Recognition of a HicA family toxin by a designed antibody Fv

The target was a HicA family toxin from a type II toxin-antitoxin system of the DPANN group of archaea, possibly a single domain of the protein.

Target sequence: MSGKKTRDGLDLNRILCVAQEMGVEIRTGGKHPYNLNYKGMRPCPIATSTHAKKMVVPWMAEATGLERTNLYQAIRRGYLN

The site considered here comprised a helical stretch from Asn13 to Met22, a strand from Glu25 to Arg27, further strand residues at Tyr34 and Asn37, and nearby helix and loop residues, including the terminal Asn81.

Starting Fv: VH: EVQLVESGGGLVQPGGSLRLSCAASGFTLSNYNMHWVRQAPGKGLEWVASILPGIDFTSYADSVKGRFTISADTSKNTAYLQMNSLRAEDTAVYYCARGLSVDGYEYLLNPAMAYWGQGTLVTVSS VL: DIQMTQSPSSLSASVGDRVTITCRASQSFFIIVAWYQQKPGKAPKLLIYSADTLQSGVPSRFSGSRSGTDFTLTISSLQPEDFATYYCQQLNSSYTFGQGTKVEIK

Computed backbone of the complex, before any changes:
Amino acid sequence: MSGKKTRDGLDLNRILCVAQEMGVEIRTGGKHPYNLNYKGMRPCPIATSTHAKKMVVPWMAEATGLERTNLYQAIRRGYLN
Amino acid sequence: EVQLVESGGGLVQPGGSLRLSCAASGFTLSNYNMHWVRQAPGKGLEWVASILPGIDFTSYADSVKGRFTISADTSKNTAYLQMNSLRAEDTAVYYCARGLSVDGYEYLLNPAMAYWGQGTLVTVSS
Amino acid sequence: DIQMTQSPSSLSASVGDRVTITCRASQSFFIIVAWYQQKPGKAPKLLIYSADTLQSGVPSRFSGSRSGTDFTLTISSLQPEDFATYYCQQLNSSYTFGQGTKVEIK
């Protein structure tokens, strides 16, 4: 799964590694490779059709309270720290 | 039925190496968080390493980073902990654990450690 | 790494007592916590995940809560089978455990 990228060019695997570090839930498998889940929030798809900066970063910020700029940099590099 | 069976523990000298295995049944290992947690005799729980094989995620405790490697062989449905440069402080029972599957969803992952093996003892002594 | 400072280290209580165990996280932002019970010679058992969600099959006398960086496990009415050691664990980054709380029946 290395090498697949979002619509705005972010590596899917790196986004998922950051999500794993956050402890949010990841739904995987089947025809729908990945969705992020957390409590009562709408699921966030992680796919090649996803726009990470517009869709994933705001979702992660809502789930965690972390700053969007820090989250965007985290998913670009593949780790939260 | 989810089952985890650790093996590979034993007596080893300081500086030595050992590989632990966690044979999984009742689920497909590549789809789940897997963890190694250790407990020294009479002491508390210490997280060692975690892997989510489907996304190439690995993470290590500072105390083992650079010395231990967690891996998975999906064809054998088995996780491993390769332990190098062993020290007396690594003496512990080593548990393998699997992340939570919420409400029967096979693929909805939560890293909380819902299933545990029986543990395997590693003794590092001269 | 996030440090989890668990208190008390041990306590004695009677059957029927309300027991409260606290973990404090070293950081003030997003932290996800799980709680475990461990009896002598056994592997740990998950009680609470996501700070306040009861694991399936765990009695309702167990509950979890959060206030800022303080996380609390409560046993509303202690039963004889609840004597054990309890651990919190943070699930944000390095999955560190608290040092444990031994609950002894008086």

Binder residues carry the prefix H: for the heavy chain or L: for the light chain and are numbered sequentially along each; residues without a prefix belong to the target. All structures and outcomes were predicted by computation, and none came from an assay. Each mutant was made from, and compared with, the best design so far, called the reference. The first reference was the starting Fv, which could not be placed reliably on the toxin.

1. The double mutant H:p.Asn33Arg/L:p.Ser93Tyr ranked worse than the reference. It put larger side chains at two small polar positions, in CDR-H1 and CDR-L3. Neither design had a dependable binding mode, so contacts could not explain the decline, and the mutations were dropped.

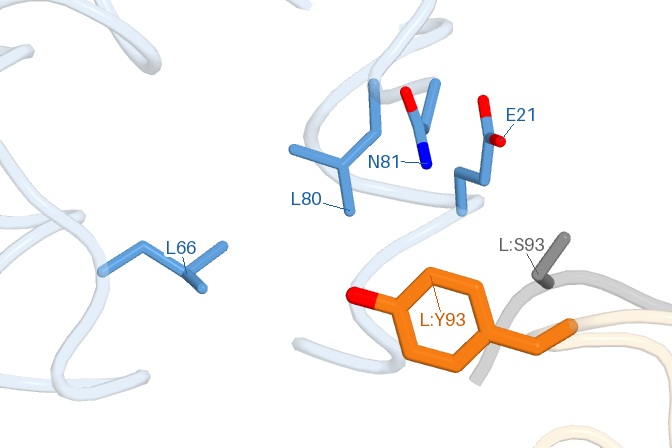
L:p.Ser93Tyr is shown with the old side chain in gray, the new one in orange, and target residues Glu21, Leu66, Leu80 and Asn81 in blue. These views use one predicted model apiece and draw its polar contacts as dashes; the text goes by what most predictions agree on, which may be fewer bonds.

2. With H:p.Ile55Pro/L:p.Leu91Val, the modelled interaction got weaker. Proline restricted the CDR-H2 backbone and removed an amide hydrogen, while valine shortened a hydrophobic side chain in CDR-L3. The position of the Fv remained uncertain, and the effects of the two mutations could not be separated.

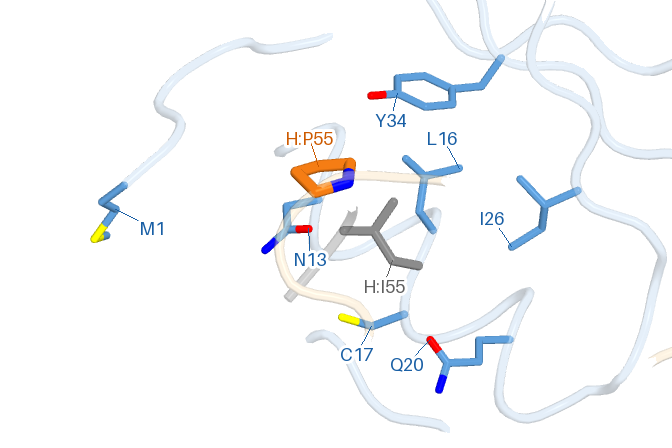
H:p.Ile55Pro is shown with target residues including Asn13, Leu16, Cys17 and Gln20.

3. H:p.Tyr105Trp/H:p.Leu108Phe was predicted to bind more weakly. Both mutations added aromatic bulk to CDR-H3. Large rings can bury considerable surface when they meet a matching patch, but no well-defined complex emerged here, and the pair was discarded.

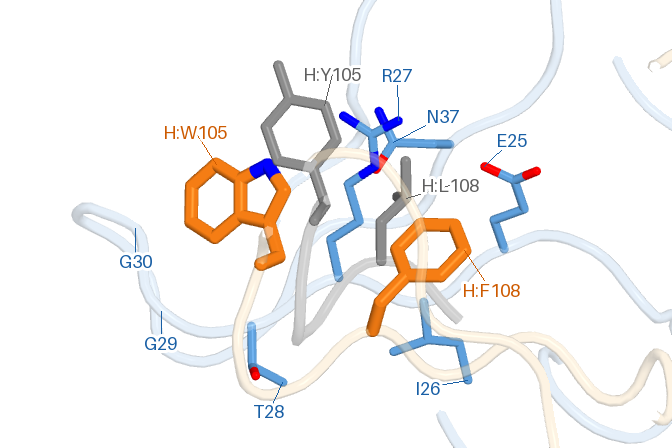
H:p.Tyr105Trp/H:p.Leu108Phe appears with target residues Glu25 to Gly30 and Asn37.

4. The single mutation H:p.Pro111Asn also lowered the ranking. Losing the proline ring may have loosened CDR-H3, although there were no trustworthy contacts against which to check that idea. Proline was retained.

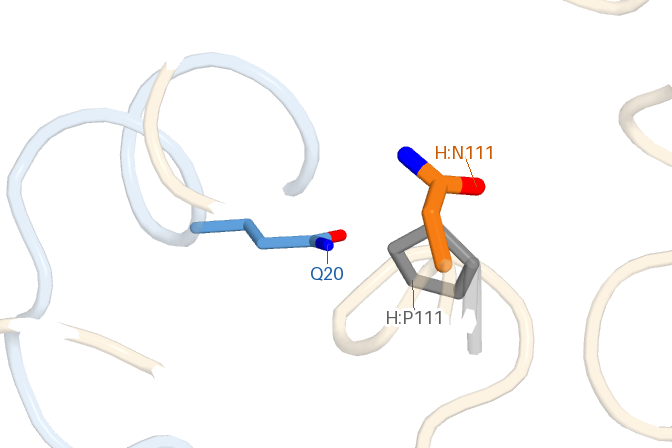
H:p.Pro111Asn is shown with target Gln20, the old binder superimposed on the new pose.

5. H:p.Leu109Tyr left the ranking essentially unchanged. This CDR-H3 mutant did adopt a defined pose, in which the tyrosine lay against Ile26 and Tyr34 and formed a main-chain hydrogen bond with the backbone of Ile26. Plausible contacts alone did not amount to an improvement, and the starting Fv remained the reference.

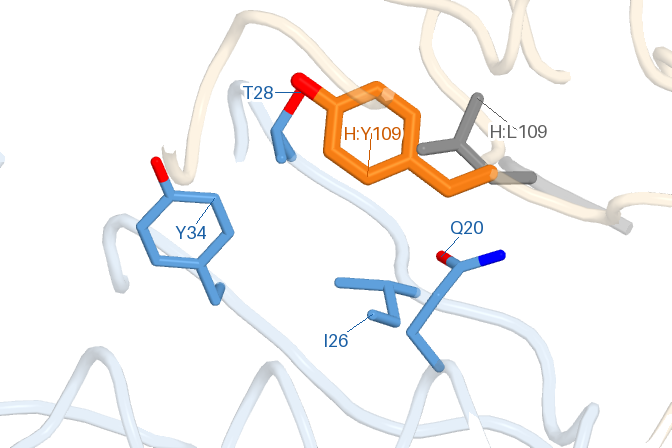
H:p.Leu109Tyr is drawn with target residues Gln20, Ile26, Thr28 and Tyr34.

6. L:p.Ile32Leu probably weakened the modelled interaction. The mutation merely moved the branch point of a hydrophobic side chain in CDR-L1. With neither version reliably docked, no structural cause could be assigned, and isoleucine stayed.

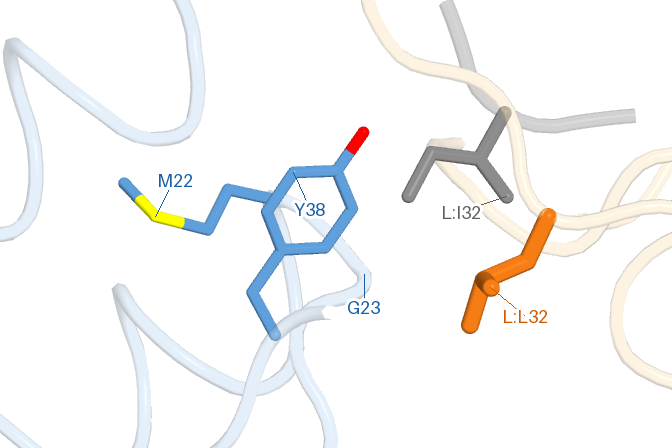
L:p.Ile32Leu is shown with target residues Met22, Gly23 and Tyr38.

7. L:p.Ser93Arg ranked far better and became the reference. The Fv now had a defined place on the toxin, with the CDR-L3 arginine resting against Glu21 and the two backbones sharing a hydrogen bond. A long, positively charged side chain plausibly suited this acidic end of the helix, although no salt bridge was seen. Tyrosine had been tried here only alongside a second mutation, so the first mutant did not establish that arginine was uniquely suitable.

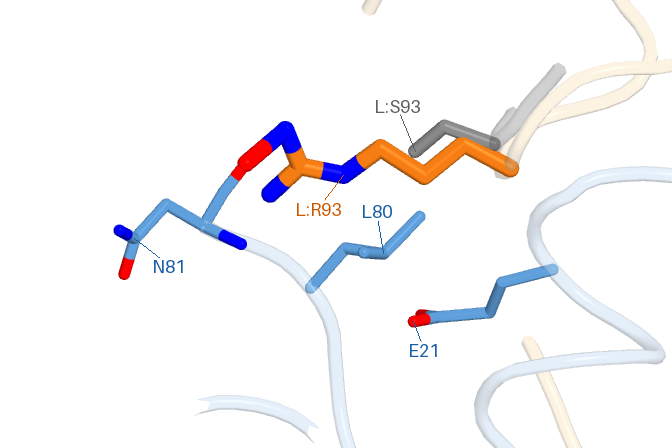
L:p.Ser93Arg appears with target residues Glu21, Leu80 and Asn81.

8. H:p.Gly99Asp/L:p.Phe29Ser was predicted to bind far more weakly than the new reference. In CDR-L1, L:Phe29 had packed against Leu66, whereas H:Gly99 in CDR-H3 had made no consistent contact with the toxin. The mutant lost its defined pose. Removal of a hydrophobic contact, a new charge at the base of CDR-H3, or both could have been responsible.

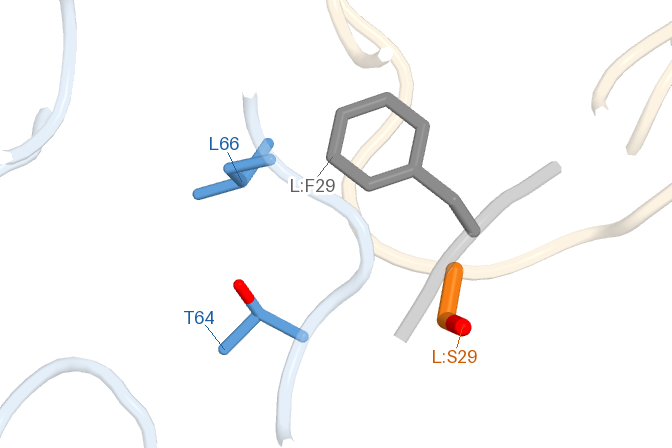
L:p.Phe29Ser is shown with target residues Thr64 and Leu66.

9. The modelled interaction got much weaker with H:p.Ile55Thr. This CDR-H2 isoleucine had leaned on Leu16 while its backbone hydrogen-bonded to Asn13; with threonine, the Fv could no longer be placed with confidence. Threonine is similarly branched but smaller and polar, which suggested that this face of the helix favored a hydrophobic partner of adequate size.

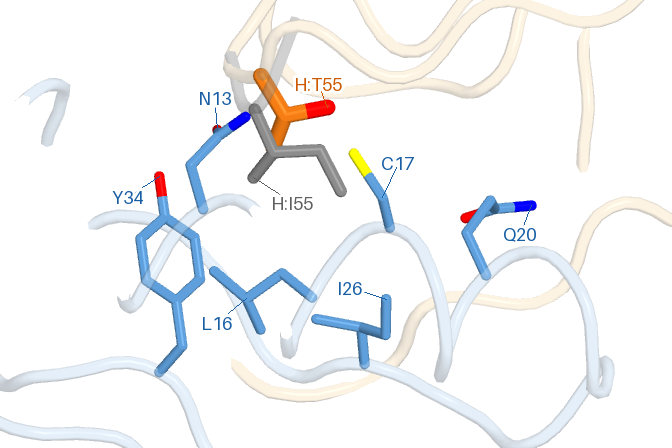
H:p.Ile55Thr is overlaid on the earlier design's pose, with target residues including Asn13, Leu16 and Cys17.

10. H:p.Asn31Gly/H:p.Tyr107Trp ranked far worse. In the reference, H:Asn31 of CDR-H1 had only grazed Thr28, and H:Tyr107 of CDR-H3 had paired with it through a backbone hydrogen bond. No reliable arrangement survived. The larger indole may have fitted poorly, or glycine may have made CDR-H1 too flexible.

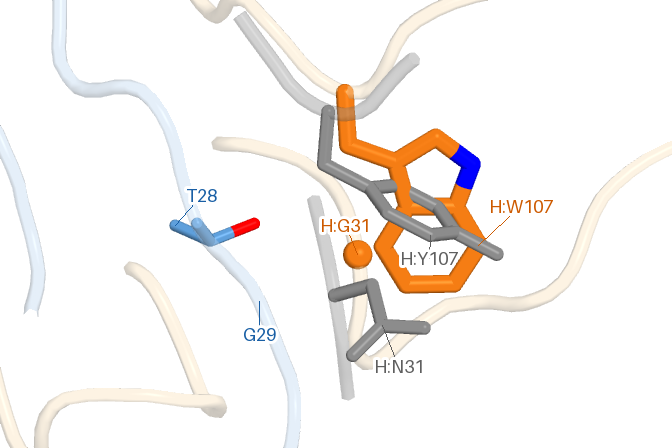
H:p.Asn31Gly/H:p.Tyr107Trp is drawn with target residues Thr28 and Gly29.

11. For H:p.Leu109Arg, predicted binding was much weaker. Leucine had touched Thr28 and made a main-chain hydrogen bond to Ile26, whereas the arginine mutant had no settled binding mode. Since tyrosine had been tolerated here in the starting Fv, charge seemed a likelier cause than size alone.

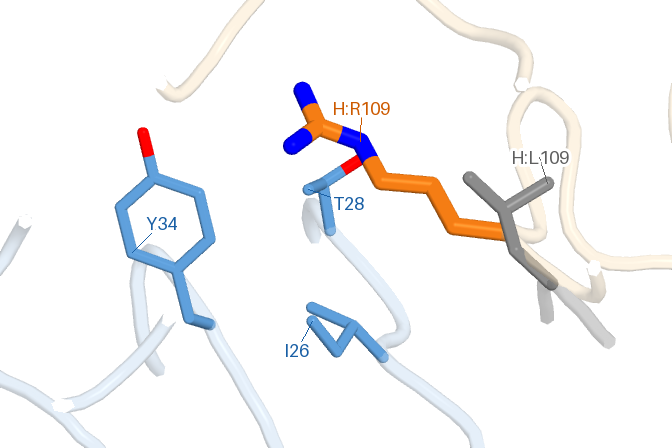
H:p.Leu109Arg appears with target residues Ile26, Thr28 and Tyr34.

12. H:p.Phe57Tyr ranked worse. The CDR-H2 ring still covered Cys17 and Gln20 but lost its contact with Glu21, while the backbone of H:Gly54 gained a hydrogen bond to Tyr34. The added hydroxyl may have disturbed the seating of the ring on the helix, at a cost that the new bond did not repay.

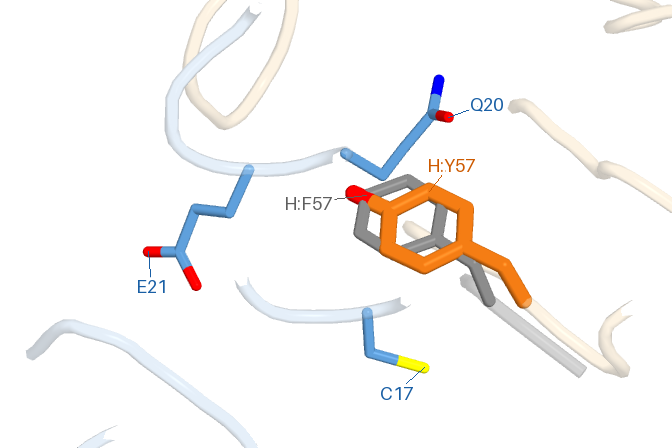
H:p.Phe57Tyr is shown with target residues Cys17, Gln20 and Glu21.

13. H:p.Tyr107Ile/H:p.Leu109Phe weakened the modelled interaction. The two CDR-H3 positions kept their backbone hydrogen bonds to Thr28 and Ile26, respectively. Phenylalanine packed against Ile26 as well as Thr28, and H:Leu52 came into contact with Gln20. These added contacts did not explain the decline, and neither mutation was kept.

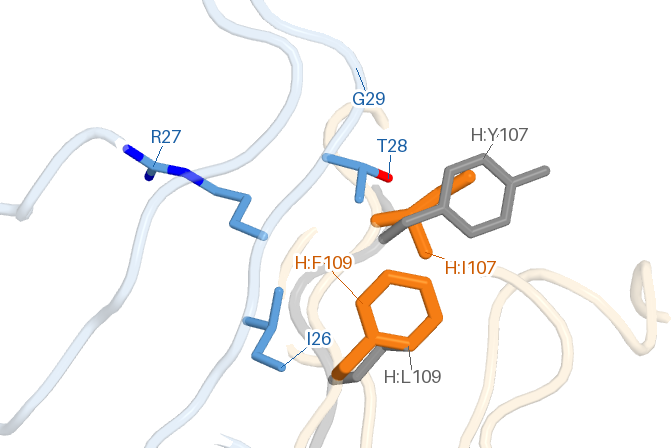
H:p.Tyr107Ile/H:p.Leu109Phe is drawn with target residues Ile26 to Gly29.

14. H:p.Gly54Glu was predicted to bind far more tightly, and it joined L:p.Ser93Arg in the reference. Glycine at this CDR-H2 position had only brushed Met1 and Tyr34. Glutamate both lay against Tyr34 and hydrogen-bonded to it. The gain probably arose because a side chain now spanned the gap, offering a carboxylate well suited to a phenolic hydroxyl.

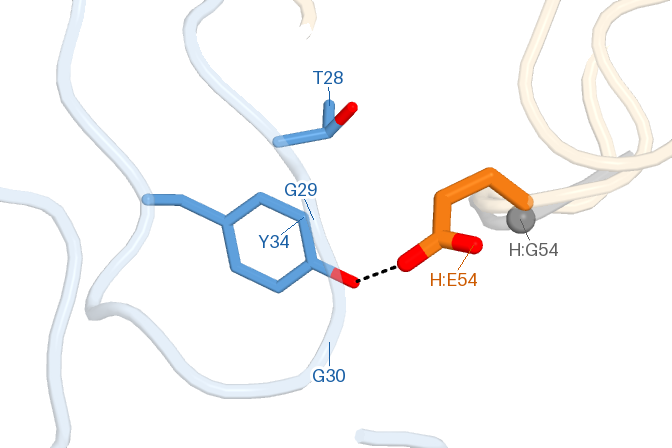
H:p.Gly54Glu appears with target residues Thr28, Gly29, Gly30 and Tyr34.

15. With H:p.Glu106Thr/H:p.Leu108Ser, the modelled interaction got stronger, and both CDR-H3 mutations were carried forward. H:Glu106 had formed a salt bridge with Arg27. Threonine instead paired its backbone with that of Ile26 and nestled against Thr28, hydrogen-bonding to both its main chain and its side chain. H:Leu108 had rested on Glu25, Arg27 and Asn37, whereas serine made a hydrogen bond to Glu25. The pose shifted: H:Ile55 gained contact with Asn13, H:Tyr105 met Glu25, and the H:Gly104 backbone bonded to Arg27. In exchange, H:Glu54 lost its packing against Tyr34, H:Phe57 left Glu21, and H:Tyr107 gave up its backbone bond to Thr28. Small hydroxyl side chains may have suited this largely polar strand, but neither mutation could be credited separately.

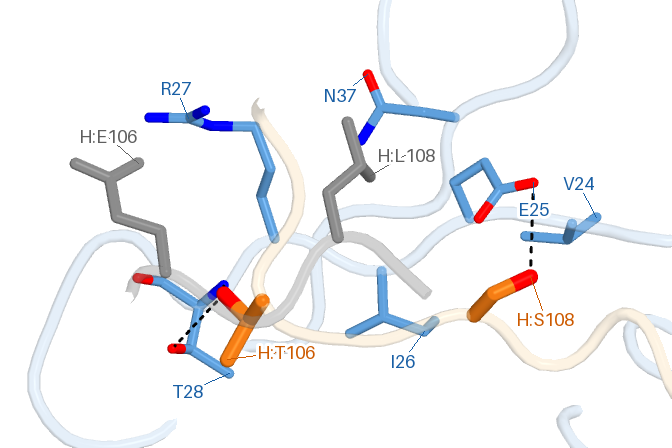
H:p.Glu106Thr/H:p.Leu108Ser is shown with target residues Val24 to Thr28 and Asn37.

16. H:p.Tyr107Ser ranked far worse than this reference. Tyrosine had engaged Ile26 through both packing and a backbone hydrogen bond, but serine only skimmed Ile26, Arg27 and Thr28. The contacts of H:Phe57 with Gln20, H:Gly104 with Arg27 and H:Tyr105 with Glu25 also disappeared. Gains between H:Glu54 and Tyr34, L:Ile32 and Gly23, and L:Asn92 and the Glu21 backbone did not compensate. The tyrosine apparently helped to hold CDR-H3 along the strand.

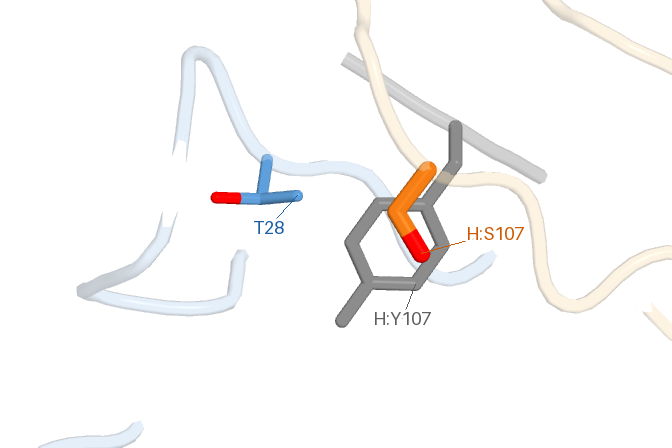
H:p.Tyr107Ser is shown with target Thr28, the old binder superimposed on the new pose.

17. H:p.Tyr107Phe was likewise predicted to bind much more weakly. Despite retaining the ring, phenylalanine made only glancing contact with Ile26, Arg27 and Thr28, and the same three contacts elsewhere were lost. H:Glu54 and L:Ile32 again gained packing, and H:Leu109 recovered its earlier backbone bond to Ile26, suggesting that the loop had slipped toward its former alignment. The serine and phenylalanine mutants together implied a need for both ring and hydroxyl, although the contacts revealed no target partner for that hydroxyl.

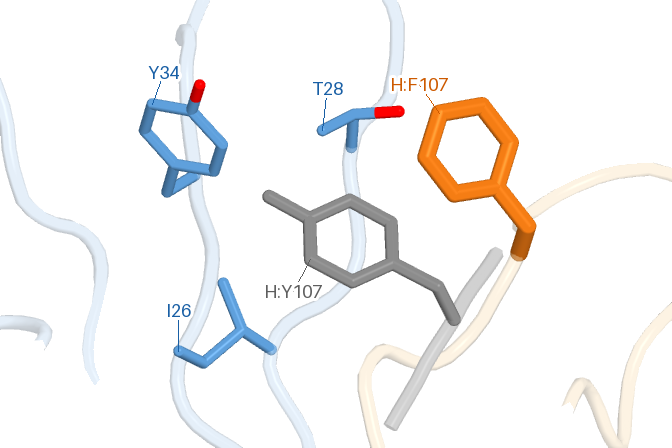
H:p.Tyr107Phe is drawn with target residues Ile26, Thr28 and Tyr34.

The best design overall was mutant 15, which carried H:p.Gly54Glu/H:p.Glu106Thr/H:p.Leu108Ser/L:p.Ser93Arg. It ranked far better than the starting Fv, and its interface was predicted with confidence.

Final Fv: VH: EVQLVESGGGLVQPGGSLRLSCAASGFTLSNYNMHWVRQAPGKGLEWVASILPEIDFTSYADSVKGRFTISADTSKNTAYLQMNSLRAEDTAVYYCARGLSVDGYTYSLNPAMAYWGQGTLVTVSS VL: DIQMTQSPSSLSASVGDRVTITCRASQSFFIIVAWYQQKPGKAPKLLIYSADTLQSGVPSRFSGSRSGTDFTLTISSLQPEDFATYYCQQLNRSYTFGQGTKVEIK

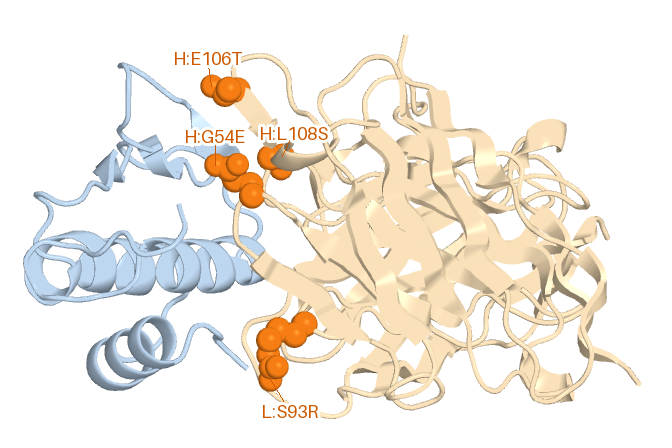
The whole final complex is shown with the target in pale blue, the binder in pale orange, and side chains that differ from the start as orange spheres.

Along the target strand, the predictions favored a CDR-H3 that paired backbone to backbone, with H:Thr106 and H:Tyr107 bonding to Ile26 and H:Leu109 to the adjoining Val24. The preferred side chains were small and hydroxyl-bearing at H:106 and H:108, tested only as a pair, and tyrosine at H:107. Leucine at H:109 spanned helix and strand, touching Leu16, Ala19, Gln20, Val24 and Ile26.

On and beside the helix, they favored hydrophobic H:Ile55 and H:Phe57, a glutamate at H:54 able to reach Tyr34, and an arginine at L:93 that contacted Glu21, Tyr79 and Asn81. Hydrogen bonds from H:Asn33 and L:Tyr95 to Gln20, and the packing of H:Tyr105, L:Phe29 and L:Phe30, extended the interface but were not tested individually.

The predictions disfavored added polarity at H:55 or H:57, a positive charge at H:109, and every replacement tried for H:Tyr107, even phenylalanine. Extra aromatic bulk in CDR-H3 never improved the ranking; the modelled interaction appeared to depend more on how that loop aligned with the strand.